Side-chain choices for a minibinder against a grass thioredoxin-like protein

How does a binder cover a greasy patch of protein while also satisfying the charges and backbone groups around it? That was the problem posed by this site on a thioredoxin-like protein from the grass family, Poaceae, where aromatic and aliphatic side chains lay among aspartates and arginines.

The target sequence: MAHHVEHLHSAEAVDEAIFGAVETDRVVVVRFSQSAHADCLRVDAAMAVVAEHVGPVAALYAVDTKEVQDFNVMYDLHERPCTVMFLYGNLYVNVRGPCSRDDIVWAAYSGDDFVGIVTAVHERARAGRRIVDLRGLL

The starting binder, 88 residues long: MTKEELLQALKEAAKPFGENVVFWTEKGGSRLVFNIGDPDDPDKIIGNYELIISDEDLLDLIERLKKAKNVDEVIKAIKEKLEEIKSR

A model of the two together, with the target as the first chain:
């Protein structure tokens, strides 16, 4: 079964993606972009690698923040070209890099890195743990 | 207040607790989910609450959160608001 990044065009679709997966064994990955930025295209390519390699445990979504503005204030999306959120069930998983989470440059990470991150999120969130530290992982 | 202003106020009220009080919204802010971390082990969840909430109740919750001195009081405020909403 082929898996792919699904583009979401409304707040209702984002809500459904997050809460539609609550009873699944899948990590929800949502990429928020403020524009058709080259960094966001790189992240989308990396997410395609996730779909190919661990697609059964990942639900992958892309949101254009100009089209769907409902989350912009909550997640400070206007301050960054690309933001990636990771959720499992109703648990928000905090992925930490060498800087604060808000300083992660997602376009710097390869598809293989994203596979490792999604795998770690899956394993830790299933155990009730909400932090994934990239320094120890990658 | 607009919904955006309410959500910003909620974010500011939660800010003193850092990563131990995380929330997100759905349905344009009328449904909130809180993940409450253990101050002694933030990797562990000690509260997970979902509220279907009006703007008026959200404003009241925000005012209670501003007065909360610790994570336990945050949990208390959320639980009390949930019970008040349920009782109507």
């Amino acid at each position: 079964m082929a898996h792919h990044v699904e583009h979401l065009h409304s707040a209702e679709a984002v809500d459904e993606a997050i809460f539609g997966a609550v009873e699944t064994d899948r990590v929800v990955v949502v990429r928020f972009s403020q524009s058709a930025h080259a960094d966001c295209l790189r992240v989308d390519a990396a997410m395609a690698v996730v779909a190919e390699h661990v697609g059964p445990v990942a639900a992958l979504y892309a949101v254009d923040t100009k089209e769907v503005q409902d989350f912009n204030v909550m997640y400070d999306l206007h301050e960054r070209p690309c933001t990636v959120m990771f959720l499992y069930g109703n648990l928000y998983v905090n992925v930490r890099g060498p800087c604060s989470r808000d300083d992660i440059v997602w376009a710097a990470y390869s598809g293989d890195d994203f596979v490792g991150i999604v795998t770690a999120v899956h394993e830790r969130a299933r155990a009730g743990r909400r932090i994934v530290d990239l320094r120890g992982l990658l | 207040m607009t919904k955006e202003e309410l959500l910003q106020a909620l974010k500011e009220a939660a800010k003193p607790f850092g990563e131990n009080v995380v929330f997100w919204t759905e349905k344009g802010g009328s449904r909130l989910v809180f993940n409450i971390g253990d101050p002694d082990d933030p990797d562990k969840i000690i509260g997970n609450y979902e509220l279907i909430i009006s703007d008026e109740d959200l404003l009241d919750l925000i005012e209670r959160l501003k007065k909360a001195k610790n994570v336990d009081e945050v949990i208390k405020a959320i639980k009390e608001k949930l019970e008040e909403i349920k009782s109507r």

All structures and binding effects here were computed, and only experiments could confirm them. Each step made one or two substitutions in the current lead, meaning the best design up to that point, and was judged against it.

Step 1. A quick pass on G37->Y suggested that it hurt predicted binding. In the binder's second strand, G37 had only grazed target R130. The tyrosine variant could not be placed reliably on the target, so its contacts were unknown. There may have been too little room for a ring. The starting design remained the lead.

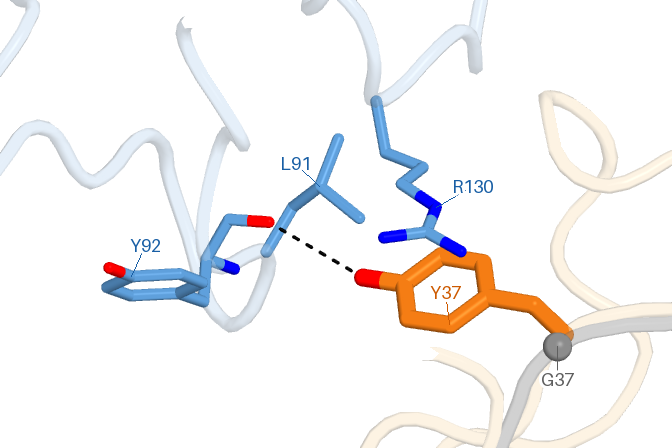
G37->Y near target L91, Y92 and R130, with the old side chain gray, the new one orange and target residues blue. The close-ups each come from a single predicted structure, whose polar contacts are dashed; some don't hold up in repeat predictions, and the text doesn't count them.

Step 2. Versus the current lead, the variant with K11->Y and N35->Y was predicted to be much the weaker binder. In the binder's first helix, K11 had formed a salt bridge with target D76. N35, in its second strand, had hydrogen-bonded to the backbone of target N90 and Y92 and rested against L91. No trustworthy arrangement emerged for the variant, and either substitution could have been responsible.

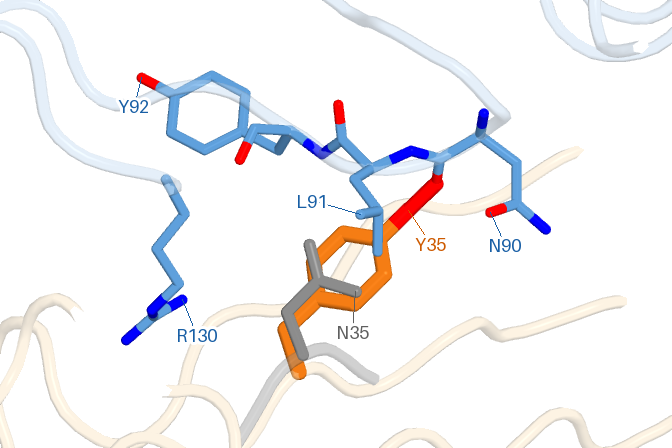
N35->Y beside target N90, L91, Y92 and R130.

Step 3. Introducing N48->F into the binder's third strand kept its predicted affinity about the same. The asparagine had hydrogen-bonded to target N90, whereas the phenylalanine lay against N90 and L91. Added packing perhaps offset the lost polar contact, and the substitution was not kept.

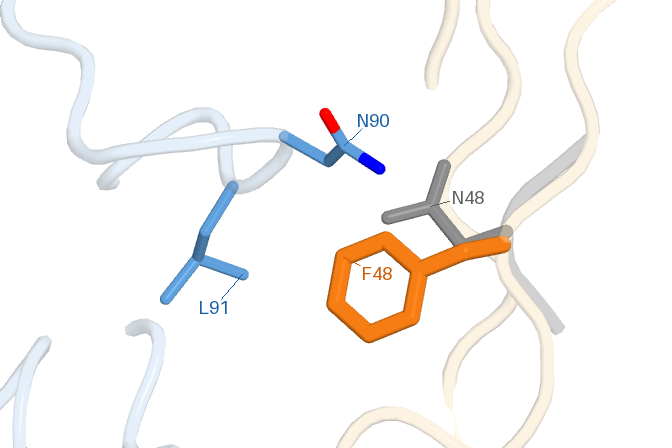
N48->F next to target N90 and L91.

Step 4. The call for N20->D with F23->E was that computed binding went sharply down. Binder N20, in a loop, had just brushed target R130, while F23, in the first strand, had leaned on target M74. The variant found no convincing fit. A carboxylate would be a poor partner for methionine, although the paired change left that explanation untested.

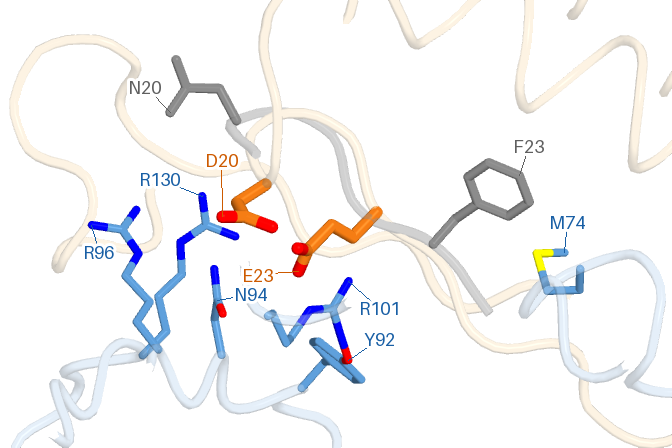
N20->D and F23->E, with the variant laid onto the earlier design's pose, near target M74, Y92, R96 and R130.

Step 5. Seemingly, the K27->S variant's modelled affinity was far higher than that of the current lead. In this binder loop, lysine had hydrogen-bonded to target D15 only through its backbone. Serine kept that bond, added one from its hydroxyl to D15, and settled against target A11, D70 and F71. A well-placed donor apparently suited this acidic corner better than a long, flexible cation. Elsewhere, binder V33 reached target N90 and binder L7 left target M74. This variant became the lead.

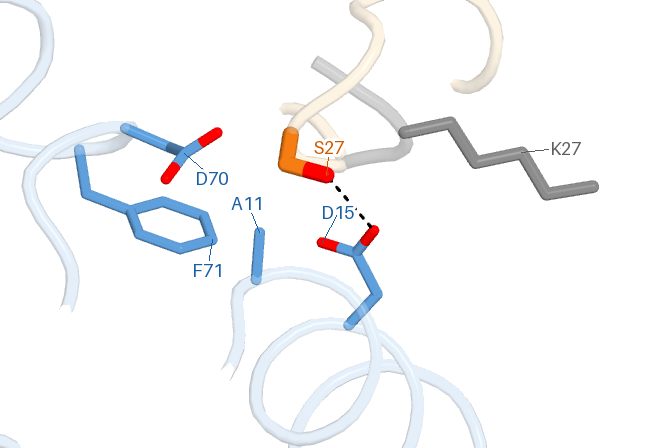
K27->S among target A11, D15, D70 and F71.

Step 6. On a quick pass, S27->M with N35->E seemed to hurt predicted binding badly. Methionine retained the serine's packing but lost the side-chain bond to target D15. Glutamate gained a salt bridge with target R130 but gave up the bond to the backbone of N90, and binder E19 lost its bond to target N94. The new charge pair apparently could not cover these losses.

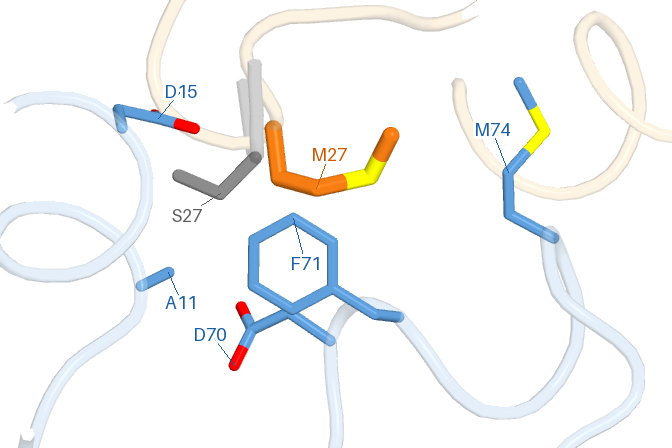
S27->M with target A11, D15, D70, F71 and M74.

Step 7. Against the current lead, the variant with E26->R and S27->G was expected to bind far more weakly. Binder E26 had touched target F19 and held its negative charge close to target D15. Arginine removed that repulsion but lost F19. Glycine no longer bonded to D15 and scarcely reached target D70 and F71, while binder K11 lost a bond to the backbone of target M74. Loosening the loop may have outweighed any electrostatic benefit.

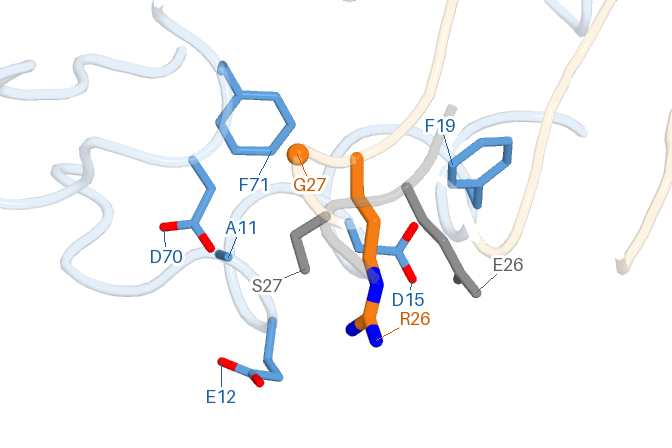
E26->R and S27->G near target A11, D15, F19, D70 and F71.

Step 8. Introducing R31->H into the binder's second strand left its computed affinity essentially unchanged. Both side chains rested on target F19, suggesting that this contact did not require arginine's charge. Binder W24 gained contact with target I18 and a bond to the backbone of N90, but lost L91. The lead kept R31.

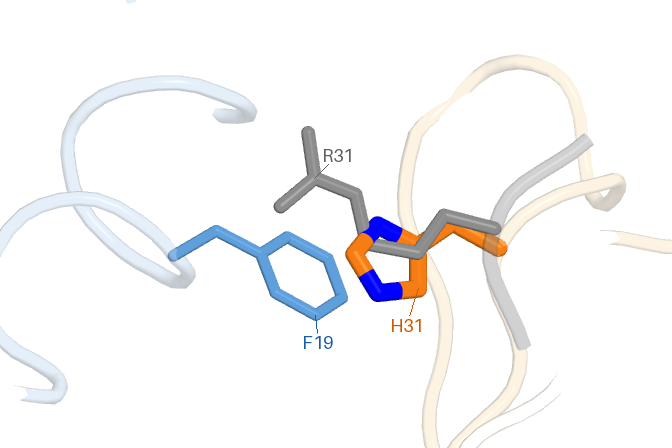
R31->H beside target F19.

Step 9. For E26->N, the call was that predicted binding went up. Asparagine still lay against target D15 and F19, but no longer set one negative charge beside another, which was the likeliest source of the gain. Binder W24 traded target L91 for I18, and binder I45 reached target G128. The new lead carried both N26 and S27.

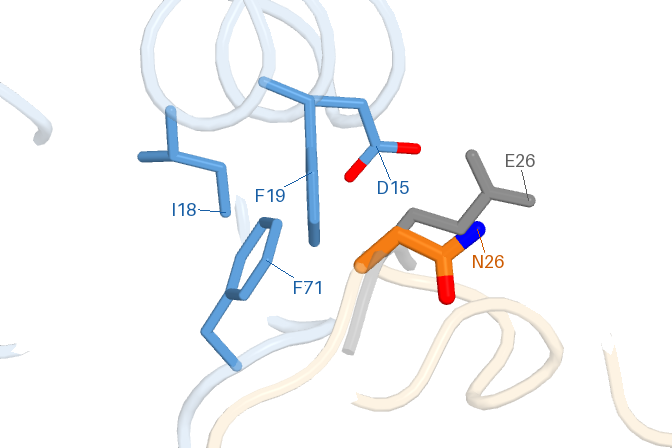
E26->N with target D15, I18, F19 and F71.

Step 10. Seemingly, the N26->M variant's predicted affinity was lower than the current lead's. Methionine touched the same target residues, D15 and F19, but neighbouring binder S27 lost contact with target A11. Neutrality alone was apparently not enough, and the longer, nonpolar chain may have disturbed the loop. N26 stayed.

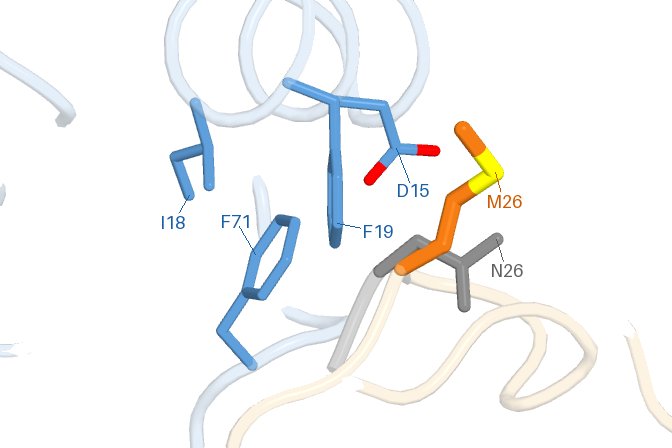
N26->M with target D15, I18, F19 and F71.

Step 11. A quick look at R31->L with P42->D suggested that they hurt modelled binding. Leucine kept the contact with target F19. In a binder loop, aspartate preserved the proline's backbone bond to target R130 and added a salt bridge to R96. Binder V33 did slip off target F19, but the contacts gave no clear explanation for the decline.

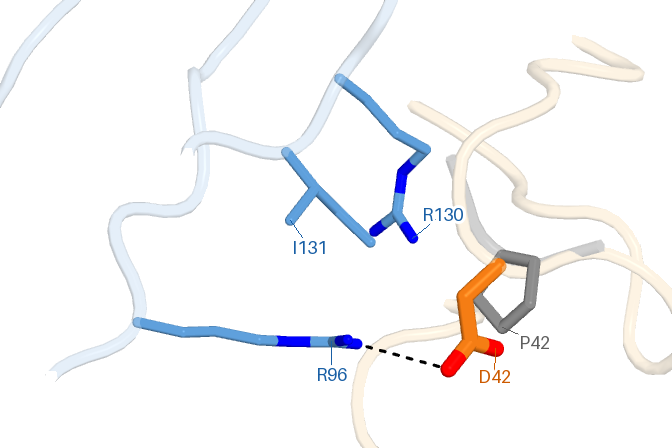
P42->D near target R96, R130 and I131.

Step 12. Versus the current lead, the variant with W24->L and S27->M was predicted to be the weaker binder by far. In the binder's first strand, W24 had spread across target I18, F19, Y75, L87, N90 and Y92, of which leucine reached only F19, L87 and Y92. Methionine lost target F71 and the side-chain bond to D15, and binder E4 left target V73. Both an underfilled hydrophobic patch and a missing donor were plausible causes.

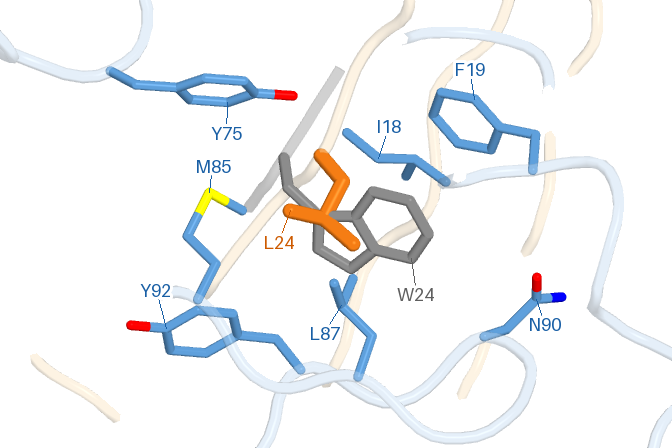
W24->L among target I18, F19, Y75, L87, N90 and Y92.

Step 13. Introducing F23->I and W24->Y into the binder raised its predicted affinity. Isoleucine maintained the contact with target M74. Tyrosine kept all the tryptophan's partners, added target M85 and hydrogen-bonded to the backbone of N90. Binder N48 also bonded to that backbone, and binder L7 regained target M74, though binder V33 lost target F19. A ring with a polar tip seemed well suited here, but neither substitution was tested alone. Both were carried forward.

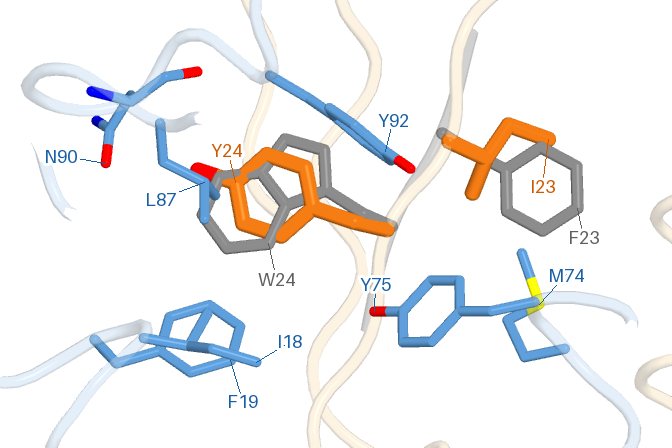
W24->Y and F23->I with target I18, F19, M74, Y75, L87, N90 and Y92.

Step 14. The call for S27->H was that computed binding stayed about flat. Like serine, histidine touched target A11, D70 and F71 and bonded to D15 through both backbone and side chain. This suggested that hydrogen bonding mattered more here than small size. Elsewhere, binder N35 switched its bonds from the backbone of target N90 and Y92 to R130. The lead retained serine.

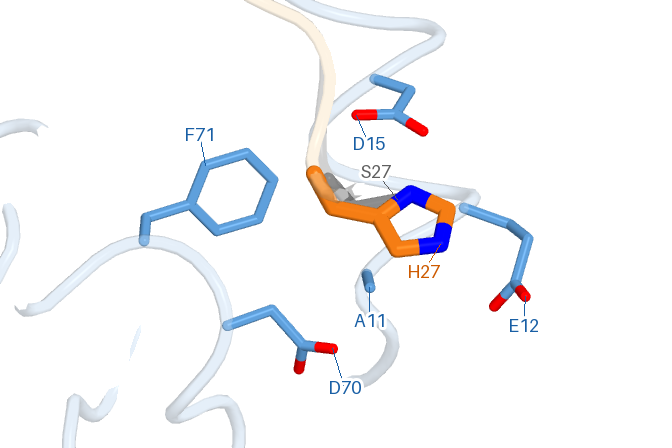
S27->H among target A11, E12, D15, D70 and F71.

Step 15. Seemingly, the I45->D variant's expected affinity was much the same as the current lead's. In its binder loop, isoleucine had rested against target L91, G128 and R130. Aspartate lost L91, stayed against R130 and made a backbone-to-backbone bond with G128. The exchange appeared roughly even, and I45 remained.

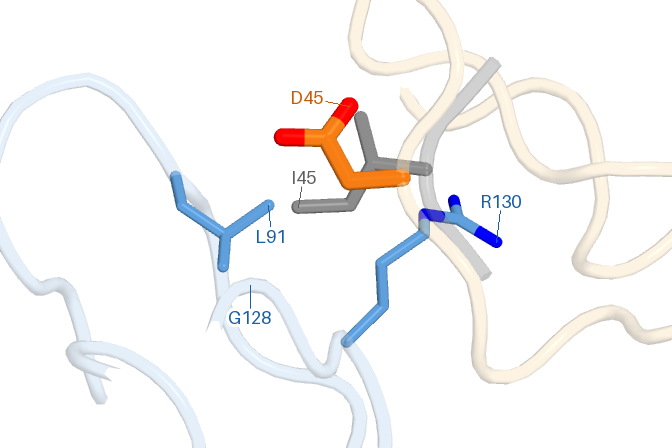
I45->D beside target L91, G128 and R130.

Step 16. At a quick pass, I36->D seemed to hurt predicted binding severely. In the binder's second strand, isoleucine had only skimmed target R130, and aspartate made no lasting contact with the target. Binder E19 lost its bond to target N94, while binder I45 and N48 gained bonds, so the contacts did not explain so large a drop. Aspartate favors strands much less than isoleucine does and may have unsettled the binder's own fold.

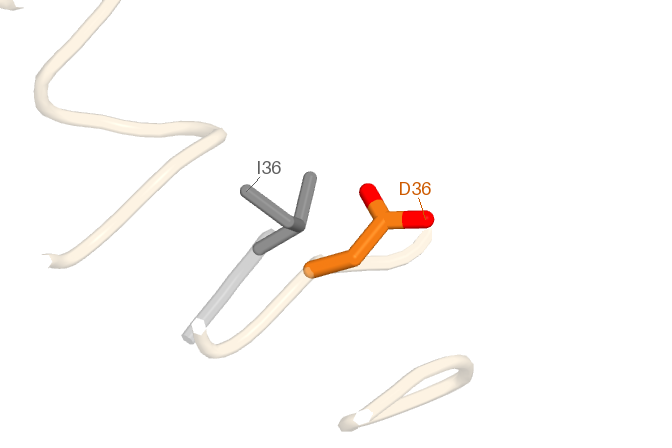
I36->D, with no target residue close enough to be drawn.

Step 17. Versus the current lead, the N35->Y variant was predicted to be a far weaker binder. Tyrosine still hydrogen-bonded to target N90, added a bond to the backbone of L91 and lay against both, but it lost the asparagine's bond to the backbone of Y92. Binder I45 also left target G128, and binder N48 lost its bond to the backbone of target N90. The bulky ring probably disrupted a close polar fit, which may have contributed in step 2 as well.

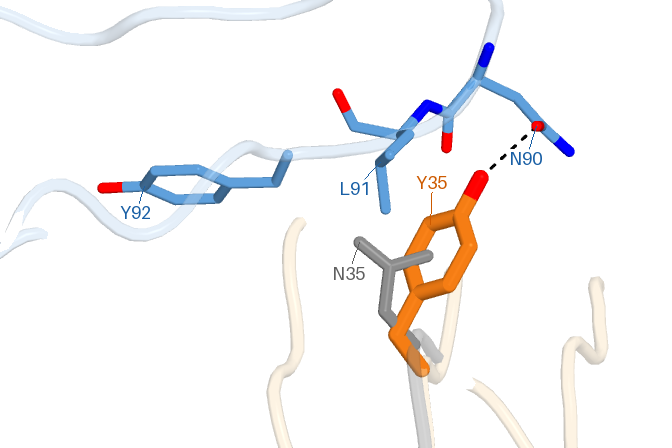
N35->Y against target N90, L91 and Y92.

The best design overall was the lead from step 13, carrying F23->I, W24->Y, E26->N and K27->S. It was predicted to bind far better than the start, and its interface was modelled with confidence.

Its sequence: MTKEELLQALKEAAKPFGENVVIYTNSGGSRLVFNIGDPDDPDKIIGNYELIISDEDLLDLIERLKKAKNVDEVIKAIKEKLEEIKSR

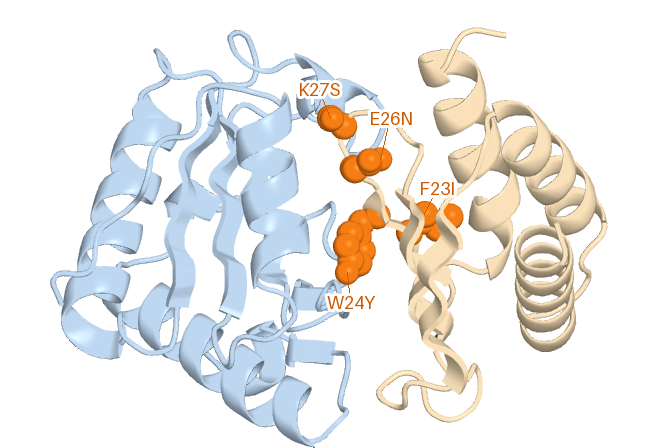
The whole final complex, with the target pale blue, the binder pale orange and the side chains that differ from the start as orange spheres.

So what did this target want? The predictions favored an aromatic residue at binder position 24, covering the patch around target F19, Y75, L87 and Y92, beside a hydrophobic residue at binder position 23 for target M74. Tyrosine and isoleucine were the best pair tried. Facing target D15, they favored a compact, neutral, polar residue at binder position 26 and a side-chain hydrogen-bond donor, serine or histidine, at 27. They also favored asparagine at binder position 35, bonded to the backbone of target N90 and Y92. Around these, binder K11, E19 and D43 paired with target D76, R96 and R124 respectively, although those salt bridges were never tested individually.

Binder positions 31, 45 and 48 each tolerated a substitution without predicted gain. The choices to avoid were glutamate or methionine at 26, tyrosine at 35 or 37, and aspartate at 36, even though that position hardly met the target.